Nanobody variants against the small subunit of nitrite reductase

The binder covers a patch of strands and loops on the small subunit of NAD(P)H nitrite reductase from Mycobacteriales. This surface offers tryptophan rings, aliphatic side chains and backbone groups available for hydrogen bonding. All structures and binding effects here are computed, and experiments might show something different.

Target sequence: MSVIDAQIAKLDSERLEWTSACPLSHLIPGRGVAVLLRGGEQVALFLLEDGTLRAVGNFDPYGRASVMSRGLVGDRDGEPIVVSPLLKQAFSLVDGRALDDESVSLPVYEIRVWAGVVQVHSTIRAVESVS

Starting nanobody (VHH): ELQLVESGGGLVQAGGSLTVSCAASGFTFSTSSLGWSRQAPGKERELVAGINDDGSTIYADTVKGRFTISRDNAKNTLYLQMNSLKPEDTAMYYCARQEPGYGTINYKIYWGQGTQVTVSG

Predicted structure:
């Protein structure tokens, strides 16, 4: 690894950051919240009834609008899903895949709680392979 | 073995200042999310201040502008500087290490034994 390559890797690592979305107390189980990340991406956050937190892209690729935070939360065979308010397409909240078309998916983001604040990572979690 | 040991508590007059410290061991201090909470008799434990691994901080509204959290990674020590103290600040102060709550609101917090701060007057 060259000195230049090491410097580029360090710069990329230093750009990785968490966006503070909202106080945890503002989340309502089963309802989504839209958040604008520092990088300009819009993300839908969900608190599930068991305390699980999920974050997916807010853009509905079928309805072509950023509405996933207004979707209906449910489950299929124990897997949490969200159903788009526009065309009723269902997406997994675990890996983002559309349930009826595995070639389509929402990007998935890491989400955490720190000091009572919900935070979303600014980069897509490891499911961003080719579409 | 994880240890969080608070010190520096005591009796102070209203309007005064006090610094409490937390000596940490048994985990990687510089990359940890840390904080202070307090509990007065008969009340629930409440967050006072937190500091993340990137240096970002959060404060309870009741202490903003009066308290400052900081850490010294070389000494593995977390600090809380408390100024303009009020009798309402009287409590046992606990150092905390929070595991990141990745994908869940059910995150684990590790607590120290606490140090008593008493504000008179």
């Amino acid at each position: 690894m060259s000195v230049i390559d090491a410097q580029i890797a360090k710069l990329d690592s230093e750009r990785l950051e968490w966006t503070s979305a909202c106080p945890l107390s503002h989340l309502i189980p089963g309802r989504g919240v839209a958040v604008l990340l520092r990088g300009g991406e819009q993300v839908a956050l969900f608190l599930l009834e068991d305390g699980t937190l999920r974050a997916v892209g807010n853009f509905d690729p079928y309805g072509r609008a950023s509405v996933m935070s207004r979707g209906l939360v449910g489950d299929r065979d124990g897997e949490p899903i969200v159903v788009s308010p526009l065309l009723k397409q269902a997406f997994s909240l675990v890996d983002g895949r559309a349930l009826d078309d595995e070639s389509v998916s929402l990007p998935v983001y890491e989400i955490r709680v720190w000091a009572g604040v919900v935070q979303v990572h600014s980069t897509i979690r490891a499911v961003e392979s080719v579409s | 073995e994880l240890q969080l040991v608070e010190s520096g508590g005591g009796l102070v007059q209203a309007g005064g200042s006090l610094t409490v410290s937390c000596a940490a061991s048994g985990f990687t201090f510089s990359t940890s999310s840390l904080g202070w909470s307090r509990q007065a008799p008969g009340k629930e434990r409440e967050l006072v201040a937190g500091i993340n691994d990137d240096g970002s901080t959060i404060y309870a509204d009741t202490v903003k502008g009066r308290f400052t959290i900081s850490r010294d990674n070389a000494k593995n020590t977390l600090y809380l500087q408390m100024n303009s103290l009020k009798p309402e600040d009287t409590a046992m102060y606990y150092c905390a290490r929070q595991e990141p709550g990745y994908g869940t609101i059910n995150y684990k917090i590790y607590w120290g034994q606490g140090t008593q701060v008493t504000v008179s007057g």

Residues are numbered sequentially along each chain, without an antibody scheme. At the start, the binder's CDR3 loop runs past target residues 111 to 115 and 50 to 53, while CDR1 and CDR2 meet target Trp114. Each round edits the working design, the best so far, and is judged against it.

1. G101M adds a side chain to CDR3 Gly101, whose backbone hydrogen-bonds to that of target Val113. The edit is predicted to weaken binding and is dropped. No reliable pose emerges, but methionine may be hard to accommodate where two backbones approach so closely.

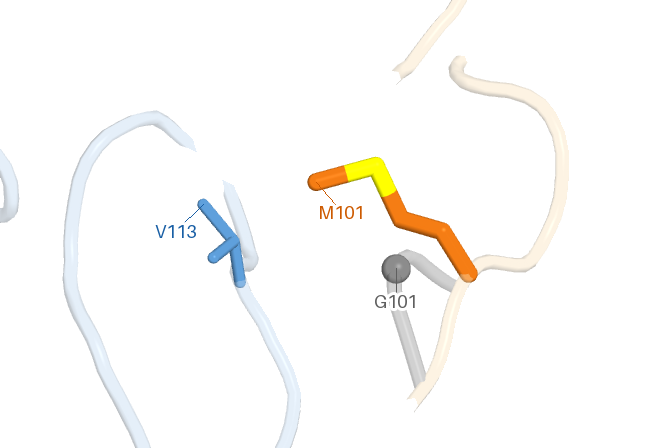
G101M beside target Val113, with the old residue in gray, the new in orange and the target in blue. Each close-up shows one of several predicted models, with close polar atoms joined by dashes; some don't hold up in repeat predictions, and the text doesn't count them.

2. T104S removes a methyl group from CDR3 Thr104, which hydrogen-bonds to the backbone of target Gly51. Predicted binding is greatly reduced, so threonine stays. The variant cannot be placed with confidence. Since serine retains a hydroxyl, threonine's branched shape may help organize the loop.

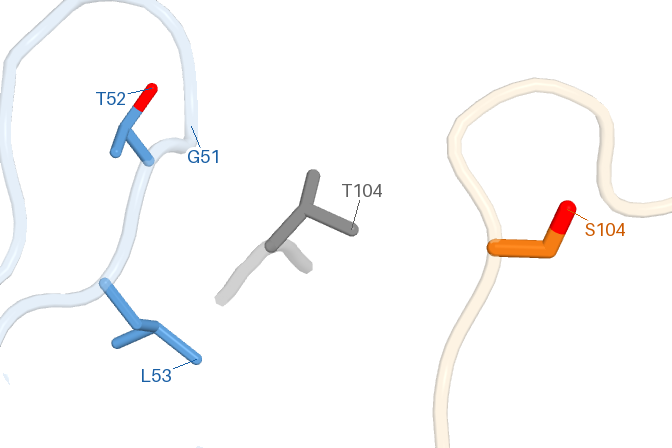
T104S laid onto the earlier pose, near target Gly51, Thr52 and Leu53.

3. D53R/I58F changes two CDR2 residues: Asp53 has no steady target contact, and Ile58 rests against target Trp114 and Val117. The pair is predicted to weaken binding greatly and is discarded. The resulting pose is uncertain, and the effects of the charge reversal and the larger ring cannot be separated.

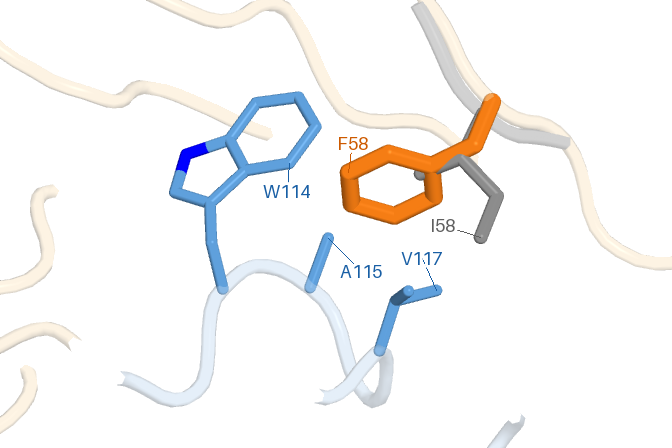
I58F laid onto the earlier pose, with target Trp114, Ala115 and Val117.

4. Y102R replaces the CDR3 tyrosine lying against target Trp18 and Arg112. Predicted binding falls sharply, and tyrosine is retained. There is no dependable pose to inspect, but losing an aromatic ring and bringing a positive charge near target Arg112 could both be costly.

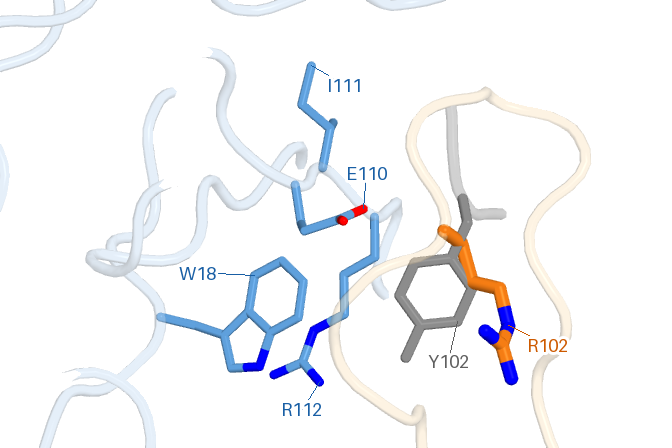
Y102R with target Trp18, Glu110, Ile111 and Arg112.

5. N52Y/P100G alters CDR2 Asn52, which contacts target Trp114, and CDR3 Pro100, which grazes target Val113. Predicted binding is improved, and both edits enter the working design. Tyr52 lies against target Arg112 and Trp114 and hydrogen-bonds to Arg112 and Gln119, while Gly100 remains peripheral. The pose shifts: binder Ile58 leaves target Trp114 for Trp18 and Gln119, and binder Leu47 moves from target Ala115 to Trp114. The added ring, a more flexible loop or both could account for the gain.

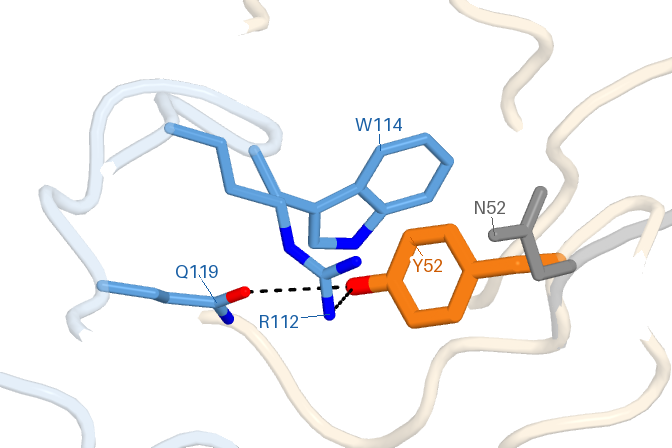
N52Y with target Arg112, Trp114 and Gln119, the old binder laid onto the new pose.

6. S33A takes the hydroxyl from CDR1 Ser33, which sits against target Trp114. Predicted binding is essentially unchanged, and the working design keeps serine. Alanine preserves the tryptophan contact, suggesting that the hydroxyl adds little in this setting.

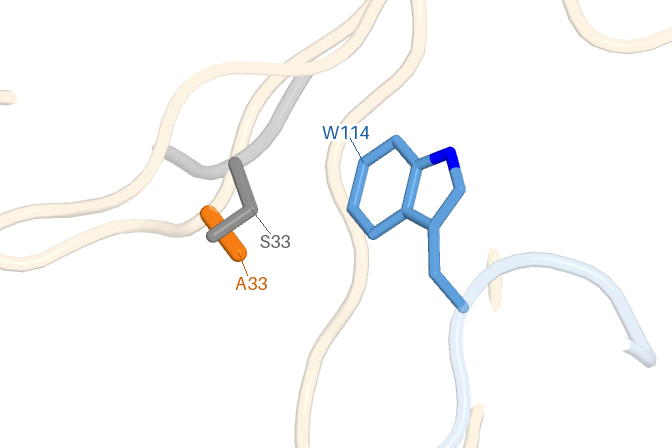
S33A beside target Trp114.

7. Y52F removes the hydroxyl from binder Tyr52, which hydrogen-bonds to target Arg112 and Gln119 and lies against Arg112 and Trp114. The edit is predicted to strengthen binding and is carried forward. Phe52 loses the hydrogen bonds but keeps both packing contacts. The ring probably supplies the benefit, since an interface hydrogen bond does not always repay the cost of taking a polar group out of water.

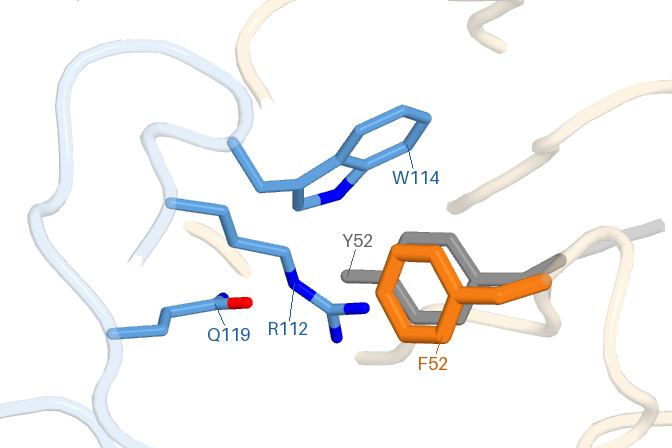
Y52F among target Arg112, Trp114 and Gln119.

8. G101K/I105T changes two CDR3 residues. Gly101 pairs with the backbone of target Val113; Ile105 pairs with that of target Gly51 and nestles among target Leu24, Leu47 and Leu53. Predicted binding is reduced, and neither edit is kept. In the shifted pose, both new residues lack steady contacts, and binder Gly103 loses its backbone bonds. Lysine may crowd the loop, or threonine may be too small and polar for the leucine cluster.

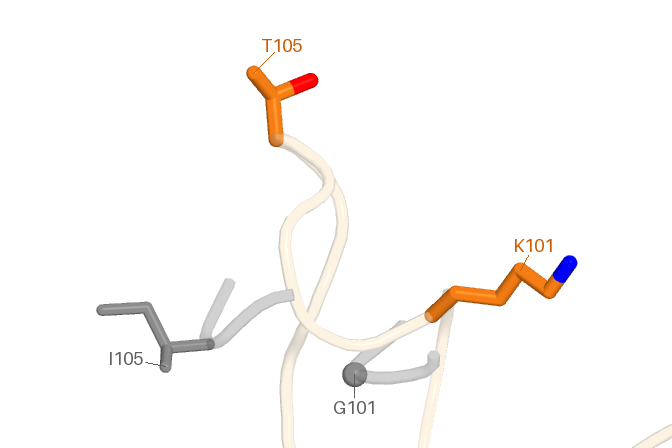
G101K/I105T, with the old binder laid onto the new pose.

9. F52E/I109M replaces binder Phe52, against target Arg112 and Trp114, and CDR3 Ile109, against target Ala115. Predicted binding is about the same, so the working design stands. Glu52 forms a salt bridge with target Arg112 but leaves Trp114, while Met109 reaches both Trp114 and Ala115. These gains may offset the lost ring, although neither edit is tested alone.

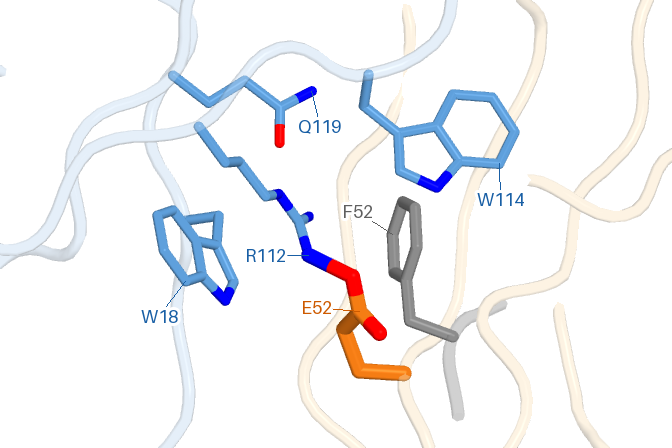
F52E with target Trp18, Arg112, Trp114 and Gln119.

10. F52N/S56Y exchanges the same binder ring and enlarges CDR2 Ser56, which only brushes target Leu16, Trp18 and Arg112. The combination is predicted to weaken binding and is set aside. Tyr56 hydrogen-bonds to the backbone of target Trp18, but Asn52 makes only glancing contacts. Lost packing against target Arg112 and Trp114 plausibly outweighs the new bond.

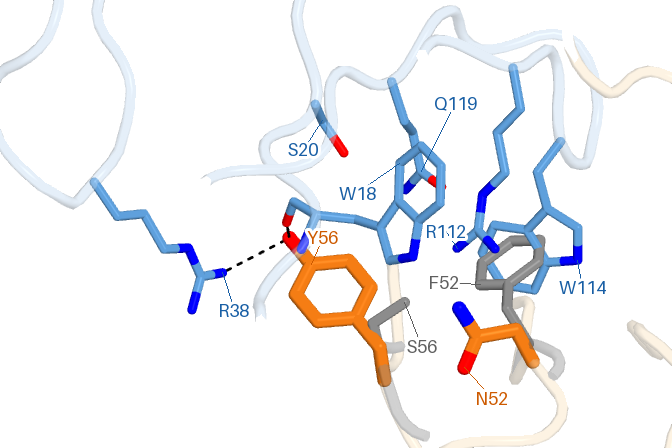
F52N/S56Y near target Trp18, Arg112 and Trp114, the old binder laid onto the new pose.

11. I58F, on its own, replaces binder Ile58, which now contacts target Trp18, Thr19 and Gln119. Predicted binding is greatly improved, and Phe58 joins the working design. The ring only skims target Trp18, Ser20, Arg112 and Gln119, so its contacts do not explain the gain. The loss in round 3 may reflect D53R or the different sequence and pose at that stage.

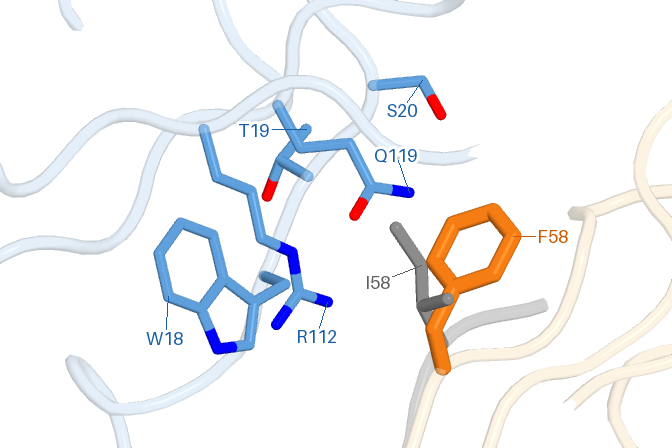
I58F among target Trp18, Thr19, Ser20, Arg112 and Gln119.

12. F52I puts a branched aliphatic side chain in place of the binder ring that meets target Arg112 and Trp114. Predicted binding is reduced, and Phe52 remains. Ile52 scarcely reaches target Trp18 and Arg112, although binder Phe58 now settles against Arg112 and Trp114. Hydrophobicity alone seems insufficient at binder position 52, where reach and shape probably matter.

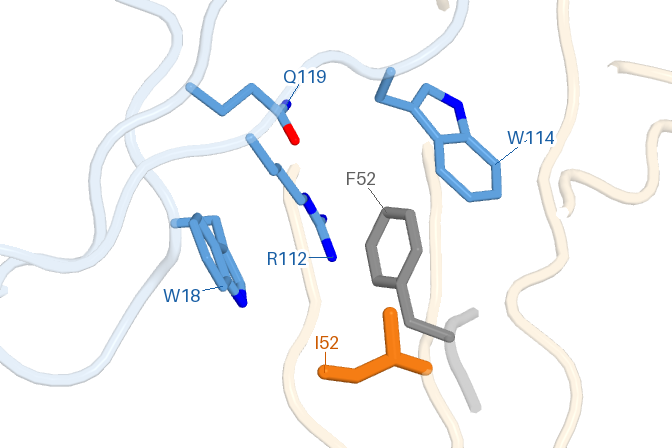
F52I with target Trp18, Arg112, Trp114 and Gln119.

13. S33A returns, with binder Ser33 still against target Trp114. This time the edit is predicted to weaken binding, and serine stays. Ala33 keeps that contact and binder Phe52 and Thr57 gain contacts with target Trp18, leaving the loss unexplained. Comparison with round 6 suggests that the effect depends on the residues at binder positions 52 and 58.

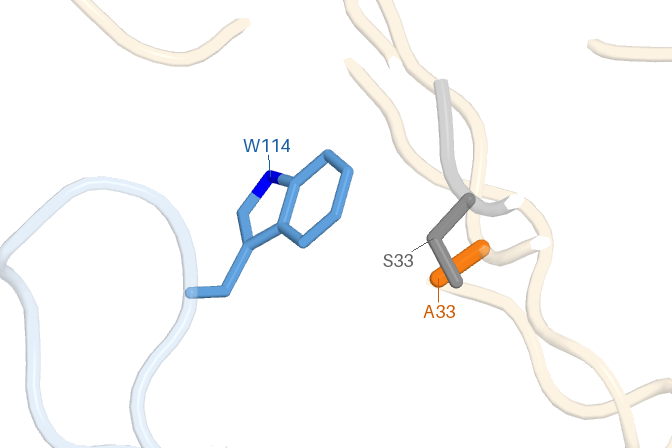
S33A next to target Trp114.

14. G35W/F58N alters CDR1 Gly35, which grazes target Trp114, and binder Phe58, in light contact with target Trp18, Ser20, Arg112 and Gln119. Predicted binding is greatly reduced, and the pair is rejected. Trp35 presses against target Trp114 and Ala115, while Asn58 only brushes Ser20 and Gln119. Binder Ser33, Asp61 and Tyr107 lose contacts with target Trp114, Arg38 and Gly116, respectively. The bulky tryptophan may displace its neighbors, though F58N could also contribute.

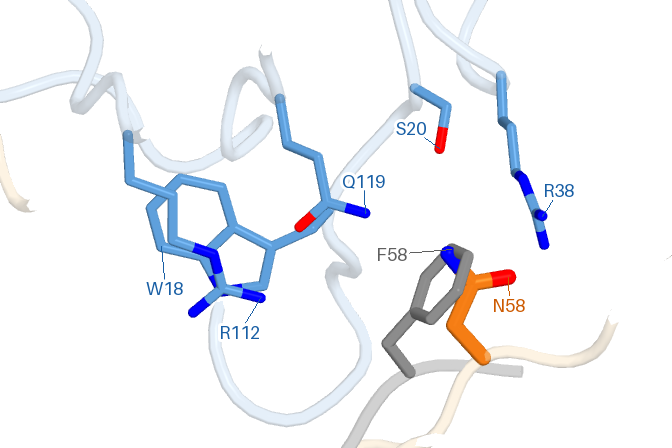
F58N with target Trp18, Ser20, Arg38, Arg112 and Gln119.

15. F58Q substitutes an amide for the binder ring that skims target Trp18, Ser20, Arg112 and Gln119. Predicted binding is effectively unchanged, and Phe58 is retained. Gln58 hydrogen-bonds to target Gln119 and the backbone of Trp18, and binder Tyr102 gains a bond to target Arg112. Polar contacts can apparently stand in for the ring here.

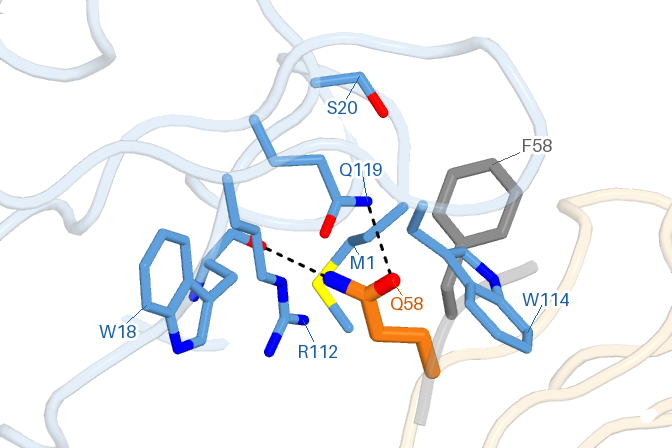
F58Q near target Trp18, Ser20, Arg112 and Gln119.

16. Y107S shortens CDR3 Tyr107, which leans on target Val113 and hydrogen-bonds to the backbone of Gly116. A large reduction in binding is predicted, so tyrosine stays. No trustworthy pose results, but serine is probably too short to supply both the packing surface and the distant hydroxyl.

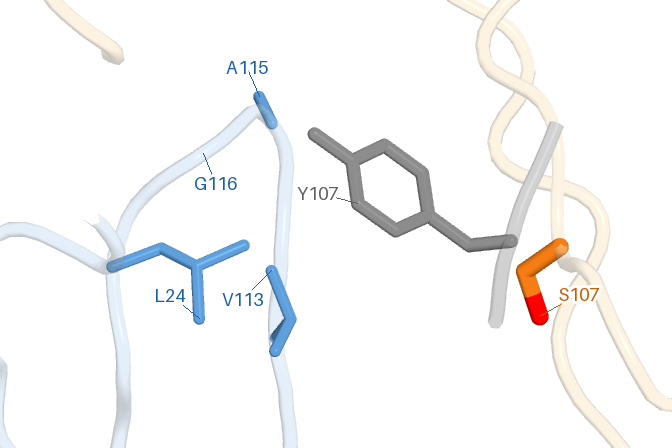
Y107S laid onto the earlier pose, with target Leu24, Val113, Ala115 and Gly116.

17. I105S/I109W replaces binder Ile105, in the target's leucine cluster, and binder Ile109, beside target Ala115. The edits are predicted to weaken binding greatly and are dropped. The binder's placement is uncertain. As in round 8, a small polar residue may suit the leucines poorly, but crowding by Trp109 is also possible.

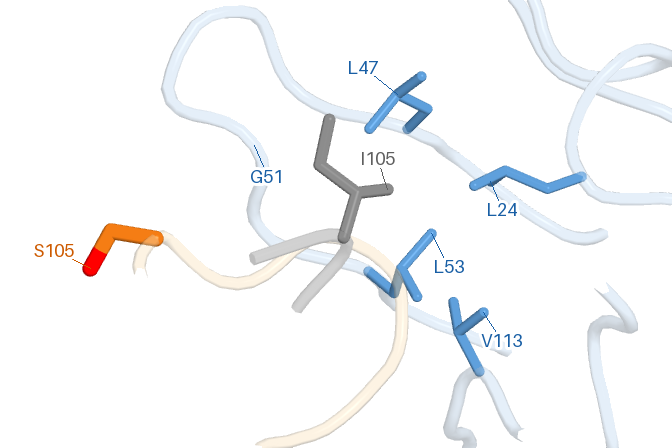
I105S laid onto the earlier pose, near target Leu24, Leu47, Gly51 and Leu53.

18. T104Y enlarges binder Thr104, the hydrogen-bond partner of the target Gly51 backbone. Predicted binding is reduced, and threonine is kept. Tyr104 instead bonds to the backbone of target Asp50 and lies against target Gly51 and Thr52, while binder Asp54 approaches the like charge of target Glu110. Together with round 2, this suggests that threonine's compact, branched shape matters more than added surface.

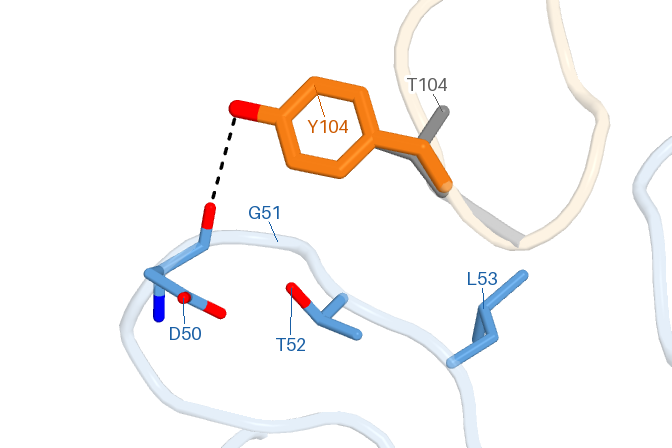
T104Y with target Asp50, Gly51, Thr52 and Leu53.

The best design overall comes from round 11. It carries N52F/I58F/P100G, and its predicted binding is greatly improved over the start, with a confidently modelled interface.

Final sequence: ELQLVESGGGLVQAGGSLTVSCAASGFTFSTSSLGWSRQAPGKERELVAGIFDDGSTFYADTVKGRFTISRDNAKNTLYLQMNSLKPEDTAMYYCARQEGGYGTINYKIYWGQGTQVTVSG

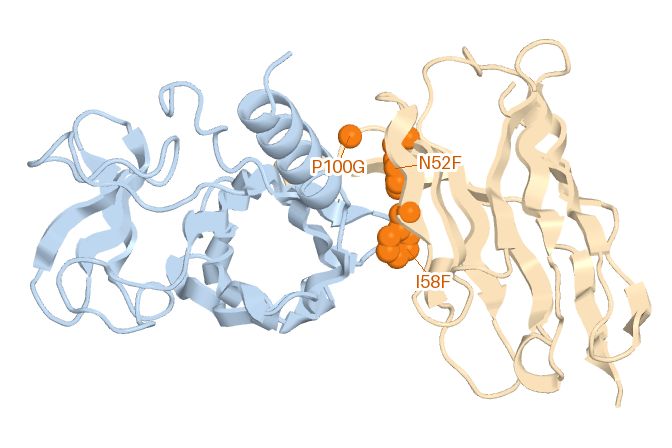
The final complex, with the target in pale blue, the binder in pale orange and side chains that differ from the start as orange spheres.

The predictions favor a CDR3 that pairs closely with the target backbone: binder Gly101 with target Val113, binder Gly103 with target Leu53 and Ile111, and binder Thr104 and Ile105 with target Gly51. Within that loop, they favor glycine at 101, threonine at 104 and a hydrophobic side chain at 105 for the leucine cluster, although the evidence for 105 comes from paired edits. Tyrosine is preferred at binder position 102, against target Trp18, and at 107, against target Val113.

Around target Arg112 and Trp114, the predictions favor phenylalanine at binder position 52, with glutamate comparable when accompanied by Met109. Binder position 58 accepts phenylalanine or glutamine, and serine is preferred at 33 in the final setting. Gly100 is retained, but its own contribution is unknown.

The predictions argue against long side chains at binder position 101, arginine at 102, serine or tyrosine at 104, serine at 107 and isoleucine at 52. Paired edits also cast doubt on small polar residues at 105, arginine at 53 and tryptophan at 35 or 109.